# Shaping a nanobody against a Paenibacillus DUF3862 protein

A phenylalanine near the end of the chain is the landmark of this site on the DUF3862 domain-containing protein from Paenibacillus. It belongs to a face built mainly of β-strands, where small alanines and valines lie among polar and charged residues. The binder was a 119-residue nanobody. All structures and changes in binding described here were computed from models of the interface, and none was measured.

Target sequence: MVAERHLPRKQAHRPKKQATITKEEFNKIENGQTYEEVAKIIGGPGELVAEAGTKGEKSHTVGYMYKGEGSPGANANFAFQDGKLVTKAQFGLK

Starting nanobody: QVKLEESGGGLVQAGRSLRLSCAASEHLSSFDAIGWFRQAPGKERESVAVIFMIGGFTSYADSVKGRFTISRDNAKKTLYLQMNSLKPEDTAVYYCAALGKGPDDFDSWGQGTQVTVSS

Computed backbone of the complex, before any changes:
Amino acid sequence: MVAERHLPRKQAHRPKKQATITKEEFNKIENGQTYEEVAKIIGGPGELVAEAGTKGEKSHTVGYMYKGEGSPGANANFAFQDGKLVTKAQFGLK
Amino acid sequence: QVKLEESGGGLVQAGRSLRLSCAASEHLSSFDAIGWFRQAPGKERESVAVIFMIGGFTSYADSVKGRFTISRDNAKKTLYLQMNSLKPEDTAVYYCAALGKGPDDFDSWGQGTQVTVSS
């Protein structure tokens, strides 16, 4: 419960720069890439929006979201399983 | 080919709740993602909540976190959006949309259901 208020920490709300993703960057991202490779293409970290399973196991799944350039509310979501991108999706990127 | 039909919209007073349903013509597991989007008058369409089939995780717009819950009933091929603590700014046409395997844009859309929140 309270873990949420502090996952992640927003108390100062001087947030770490969260990269925004462009359509061009989204198109360069390919399944099989690691989160670190994806973040390097985009130019920064995404928001962790979900995690299931235990790190290091094949079933470990994490989801990251990036706010995007384009329409208001433009975004992209990336699902990684066993450390590798298995699904990408976007809405509204330009 | 894929058909998505929304229902459950209507006129509701601020502070109250509404549940939207989306009936799909295929099993929900056949999609990479399925979710709810909305478009208010004079604004561009925005994502509201999406379930990704791998991992089953959800992504919500900041404006609805803590108030809206996306869920599904796989046996009924139905996606839901529970909307609590509704505000006038939630007024919009709500769309169900699915991301098929292959494309990276949501490529199947319902016709939408109107939600109007009065103060």

Numbering runs sequentially along each chain, with no antibody scheme applied. In the starting model, the nanobody's framework residues F37, R45 and W109 gathered around that phenylalanine, the target's F91. CDR2 lay across the strands, and CDR3 met the target's F26, A89 and Q90. Each design was built from the running best and compared with it.

## CDR2 position 52 and CDR3 position 105

The first design, F52Y in CDR2, was predicted to be neutral. The binder's F52 had packed against the target's N77 and A89, and tyrosine kept that packing while adding a hydrogen bond to N77. However, the binder's S59 lost its own hydrogen bond to N77. Framework salt bridges also shifted: K65 lost the target's E47, and E44 gained the target's K94. The gains and losses may have cancelled, and the starting design remained the running best.

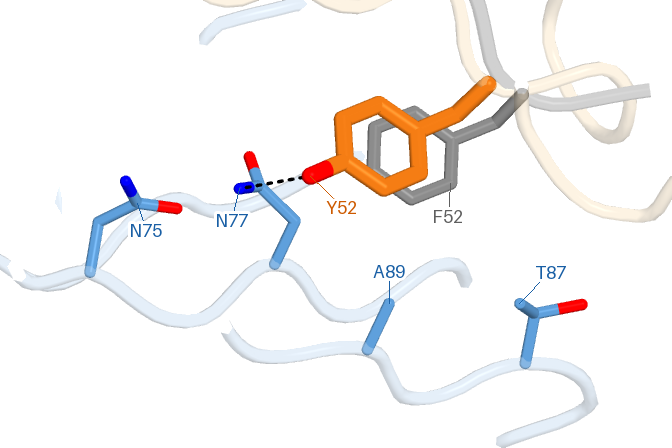
F52Y beside the target's N75, N77, T87 and A89, with the old side chain in gray, the new one in orange and target residues in blue. These views use one predicted model apiece and draw its polar contacts as dashes; some don't hold up in repeat predictions, and the text doesn't count them.

Pairing T58S in CDR2 with D105N in CDR3 left the ranking about the same. Threonine and serine alike only grazed the target's V49. The binder's D105 had hydrogen-bonded to the target's Q90, whereas asparagine, its uncharged counterpart, hardly reached it. Neither swap was kept.

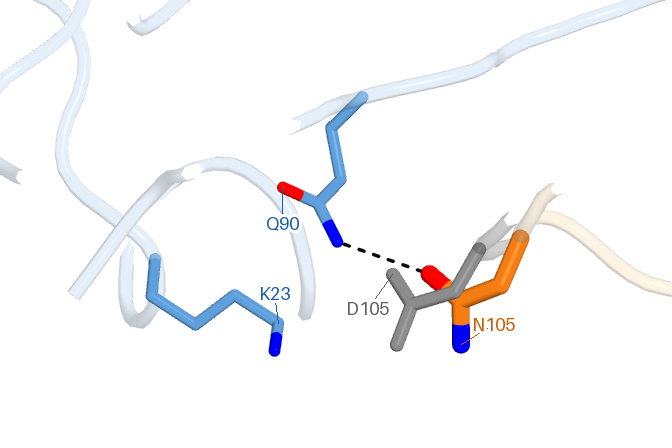
The D105N swap of this pair, shown with the target's K23 and Q90.

On its own, D105N was also predicted to be neutral. The hydrogen bond to the target's Q90 again dwindled to a faint contact, which suggests that this bond contributed little. Exposed polar groups can bond to water instead, so pairing them across an interface often brings only a small net gain.

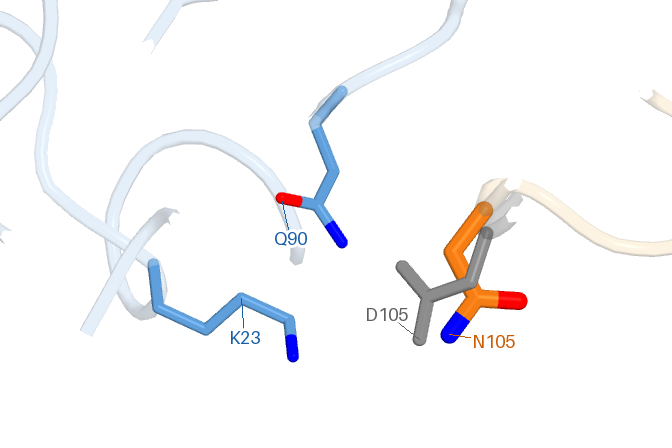
D105N as a single swap, near the target's K23 and Q90.

F52M ranked better and became the running best. Methionine retained the packing on the target's N77 and A89 and extended it to T87 and K88. A flexible, unbranched side chain can plausibly follow the surface of a sheet more closely than the rigid ring of phenylalanine or tyrosine. The design advanced even though the binder's E44 stopped packing on the target's S71 and D104 lost a backbone-to-backbone hydrogen bond with the target's Q90.

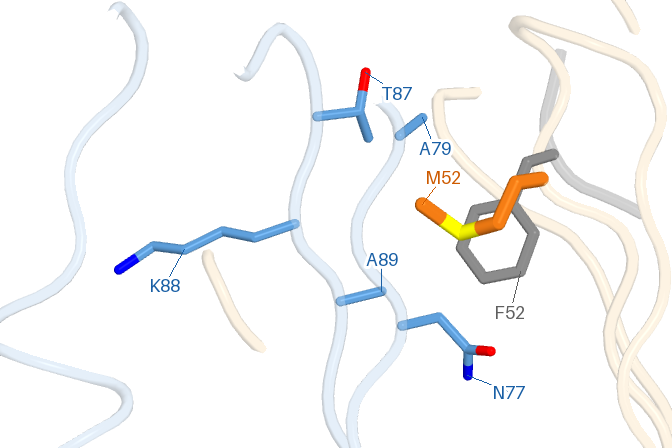
F52M among the target's N77, A79, T87, K88 and A89.

## The target's A89 and the patch around A50

Combining the reversal M52F with L99A in CDR3 was predicted to be strongly deleterious. The model could no longer place the nanobody with confidence, so no new contacts could be read. Previously, the binder's M52 and L99 had both rested on the target's A89. Because the starting design docked with F52 and differed from this one only at position 99, suspicion falls on the shortened leucine. An alanine facing another alanine would probably leave a gap.

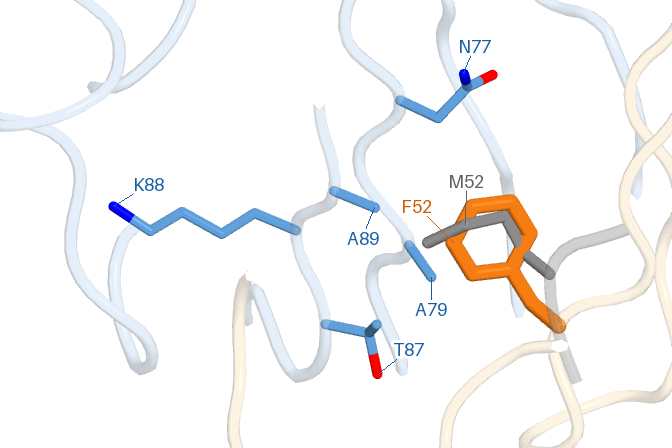
The M52F swap of this pair, with the target's N77, A79, T87, K88 and A89.

The next design, F57L in CDR2 with D105E in CDR3, was superior by the score. The binder's F57 had covered the target's A50, G63 and A79. Leucine kept A50 and A79 and exchanged G63 for E51, T61 and V62, while the binder's S59 picked up packing on the target's V49. At position 105, the longer glutamate traded the hydrogen bond to Q90 for a salt bridge with K23, on a target helix. Either closer packing or charge pairing could have helped, and the two cannot be separated here. Both swaps entered the running best.

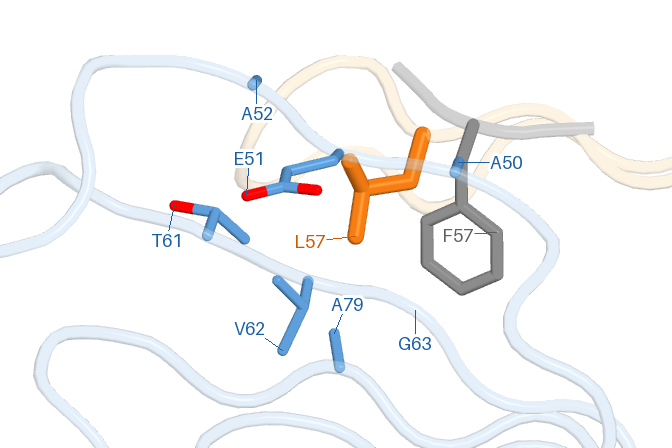
F57L against the target's A50, E51, A52, T61, V62, G63 and A79.

L99I ranked worse. Isoleucine still packed on the target's A89, as leucine had. Nearby, the binder's D104 gained packing on the target's K88, and its hydrogen bond with Q90 changed to a backbone-to-backbone one. These contacts do not explain the decline, although branching closer to the backbone may have suited CDR3 less well. Leucine stayed.

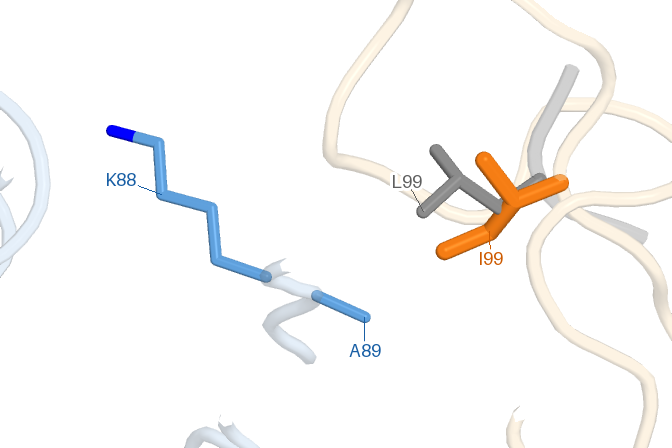
L99I next to the target's K88 and A89.

## The target's Q90, N77 and neighboring strands

F106N, in CDR3, was far inferior by the score. In the running best, the binder's F106 packed on the target's Q90, but with asparagine there was no reliable binding pose. A small polar amide cannot supply the broad nonpolar face of a phenyl ring, which may have supported the loop as well as touching the target.

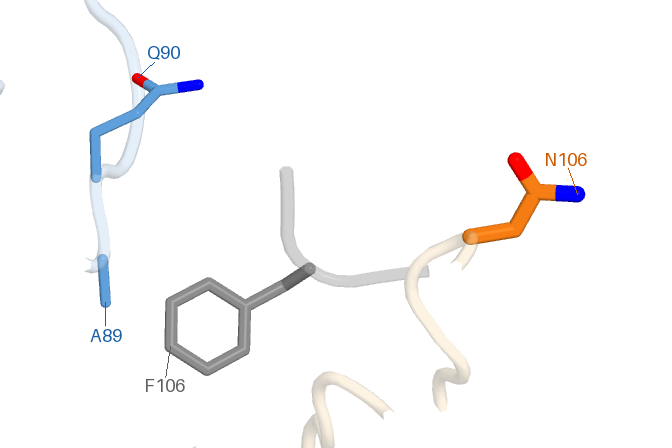
F106N laid onto the earlier design's pose, beside the target's A89 and Q90.

The CDR2 swap S59T was predicted to be deleterious. Serine had packed on the target's V49 and hydrogen-bonded to N77, while threonine packed on both but lost the bond. Other binder residues loosened too: M52 left the target's A89, L57 left E51, and F106 left Q90. The extra methyl group may have turned the hydroxyl away and nudged the interface out of place, so serine was retained.

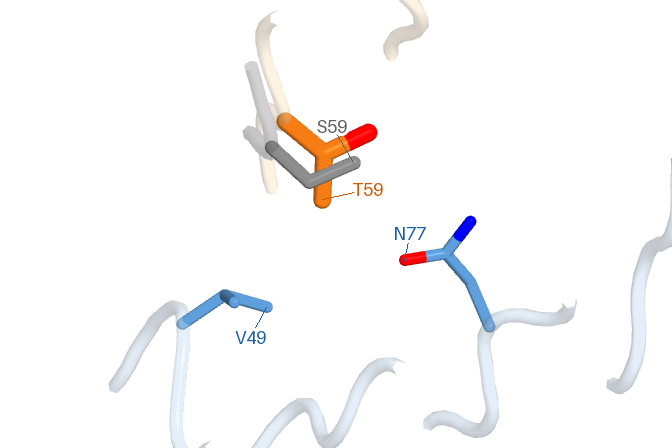
S59T with the target's V49 and N77.

Together, L57H and F106L ranked far worse. The binder's L57 had filled the patch around the target's A50 and A79, and F106 had leaned on Q90, but the variant gave no dependable arrangement of the two proteins. Histidine brought polarity to a largely nonpolar patch, and leucine removed an aromatic ring from CDR3. Either or both could have been responsible.

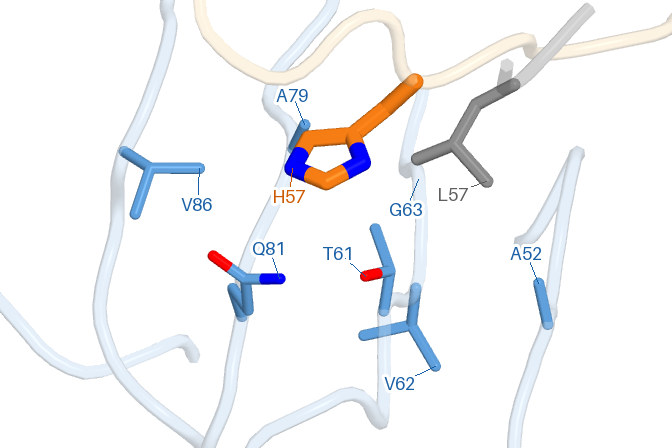
The L57H swap of this pair, with the target's A52, T61, V62, G63, A79, Q81 and V86.

A design carrying only L57Y was predicted to be strongly deleterious. Tyrosine kept the target's A50, reached V49 and G63, and hydrogen-bonded to the backbone of F78. It gave up leucine's contacts with E51, T61, V62 and A79, and the binder's D104 lost its backbone hydrogen bond to Q90. The new polar bond apparently could not make up for the displaced packing. Phenylalanine had been accommodated here earlier, so the hydroxyl may have mattered as well as the ring.

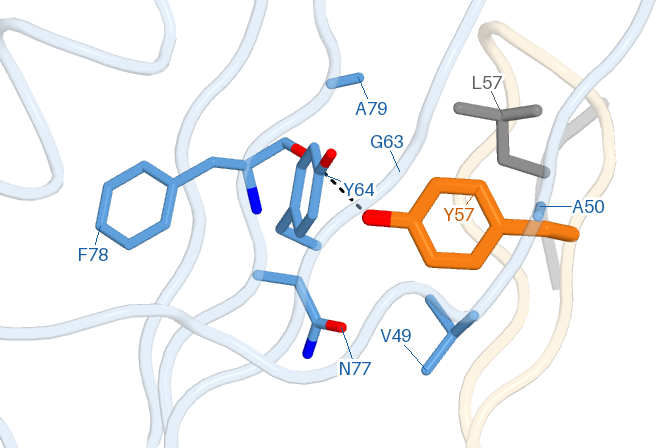
L57Y among the target's V49, A50, G63, Y64, N77, F78 and A79.

## The CDR2 tip and the CDR3 edge

I54L in CDR2 with E105D in CDR3 proved far inferior by the score. The binder's I54 had packed on the target's V86, and leucine added T61, A79 and Q81. Aspartate preserved the salt bridge to K23 and regained the hydrogen bond to Q90. Elsewhere, the binder's L57 shifted from the target's E51 to G63, S59 gained M65, and D104 lost its backbone bond to Q90. The contacts give no clear reason for so large a drop, and neither swap can be blamed alone. A richer set of contacts did not guarantee a better rank.

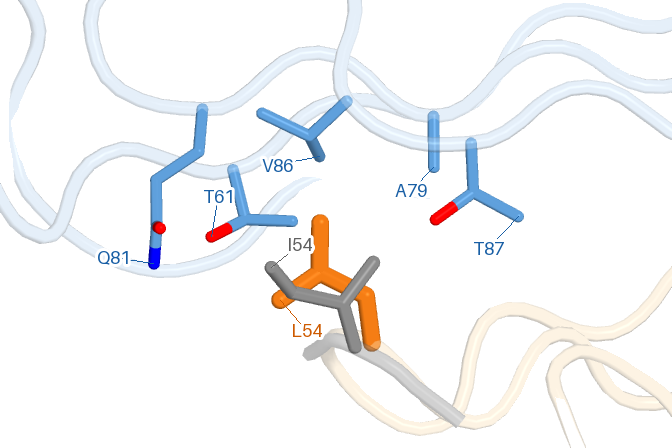
The I54L swap of this pair, near the target's T61, A79, Q81, V86 and T87.

G55S, also in CDR2, ranked far worse. Glycine had only brushed the target's A52 and T61, and serine made similarly faint contact with T61 and A79. Meanwhile the binder's D32 lost its packing on the target's T87, and L57 lost E51. Glycine permits backbone angles that other residues resist, so the swap may have distorted the turn that positions its neighbors.

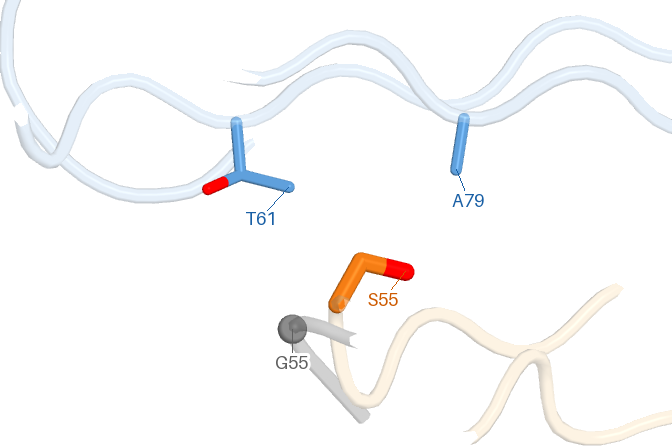
G55S close to the target's T61 and A79.

The combination of M52P and F106Y was predicted to be highly deleterious. No trustworthy pose emerged to replace one in which the binder's M52 spanned the target's N77, T87, K88 and A89, and F106 met Q90. Proline restricts the backbone and lacks methionine's reach, while tyrosine adds a hydroxyl that needs room and a partner. Their separate effects remained unknown.

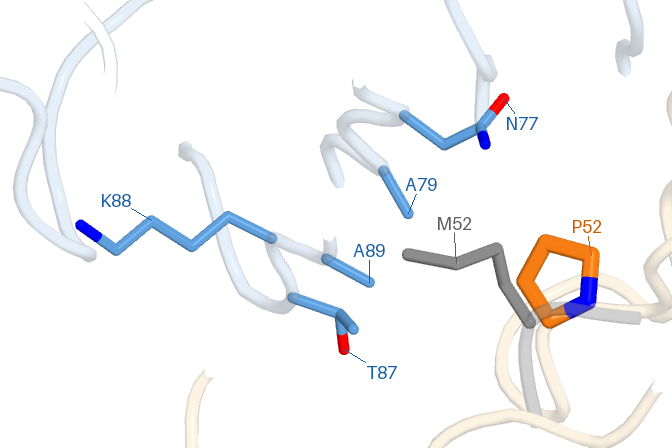
The M52P swap of this pair, with the target's N77, A79, T87, K88 and A89.

F106H alone ranked far below the running best. The packing of phenylalanine on the target's Q90 gave way to an uncertain placement of the whole nanobody. Histidine is aromatic but smaller and more polar. Taken with F106N, this suggests that a ring alone was insufficient and that the position needed nonpolar bulk.

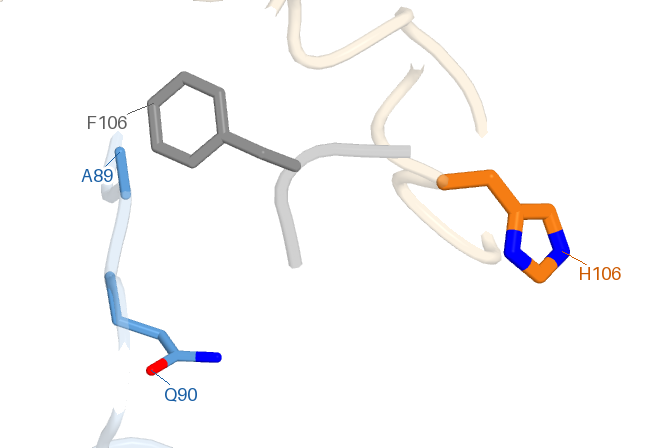
F106H laid onto the earlier design's pose, next to the target's A89 and Q90.

I54Y was inferior by the score. Tyrosine maintained isoleucine's contact with the target's V86 and both packed on and hydrogen-bonded to Q81, but the binder's L57 slipped off the target's E51. That same contact had vanished in the designs carrying I54L or G55S, hinting that changes at the CDR2 tip disturbed how L57 sat. Isoleucine was kept.

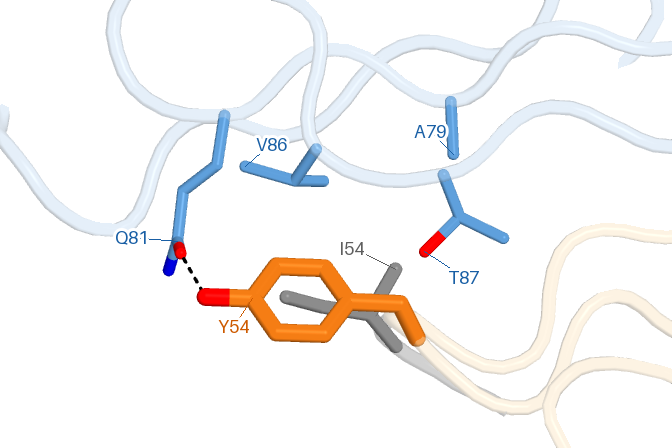
I54Y facing the target's A79, Q81, V86 and T87.

## Positions 34 and 53, behind the contact surface

I34L in CDR1 with M53T in CDR2 was predicted to be beneficial, and both swaps joined the running best. Neither position touched the target consistently, before or after. The only contact gained was between the binder's S59 and the target's M65, and it had also appeared in the poorly ranked I54L and E105D design, so it is a weak explanation. The swaps may have adjusted the packing beneath the loops, but neither was tested alone.

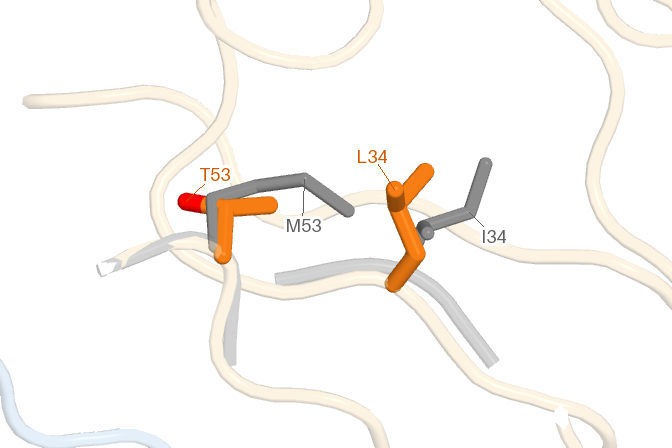
I34L and M53T, with no target residue close enough to be drawn.

## What this target wants from a binder

That design was the best overall. It carried I34L, F52M, M53T, F57L and D105E, ranked far better than the start, and had a confidently predicted interface.

Final nanobody: QVKLEESGGGLVQAGRSLRLSCAASEHLSSFDALGWFRQAPGKERESVAVIMTIGGLTSYADSVKGRFTISRDNAKKTLYLQMNSLKPEDTAVYYCAALGKGPDEFDSWGQGTQVTVSS

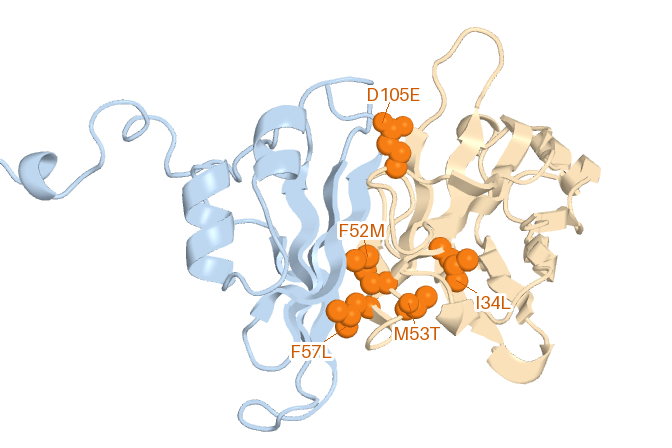
The whole final complex, with the target in pale blue, the binder in pale orange and the side chains that differ from the start as orange spheres.

The predictions favor nonpolar side chains that fit closely against the target's strands. On the binder, that means flexible methionine at 52 over the target's N77, A79 and T87 to A89, and isoleucine at 54 against Q81 and V86. Leucine is preferred at 57 on the A50 patch and at 99 on A89, and phenylalanine at 106 against Q90. The framework's F37, R45 and W109 enclosed the target's F91 in both the starting and final models, though they were never varied.

Around this core, the models favor glycine at 55 and a small serine at 59 that can bond to the target's N77. Glutamate at 105, paired with the target's K23, was carried forward, as were L34 and T53, but each arrived alongside another swap.

The predictions argue against polar replacements at 106, tyrosine at 54 or 57, a side chain at 55, and shortening or rebranching L99. Above all, they discourage trading well-fitted packing for an extra hydrogen bond.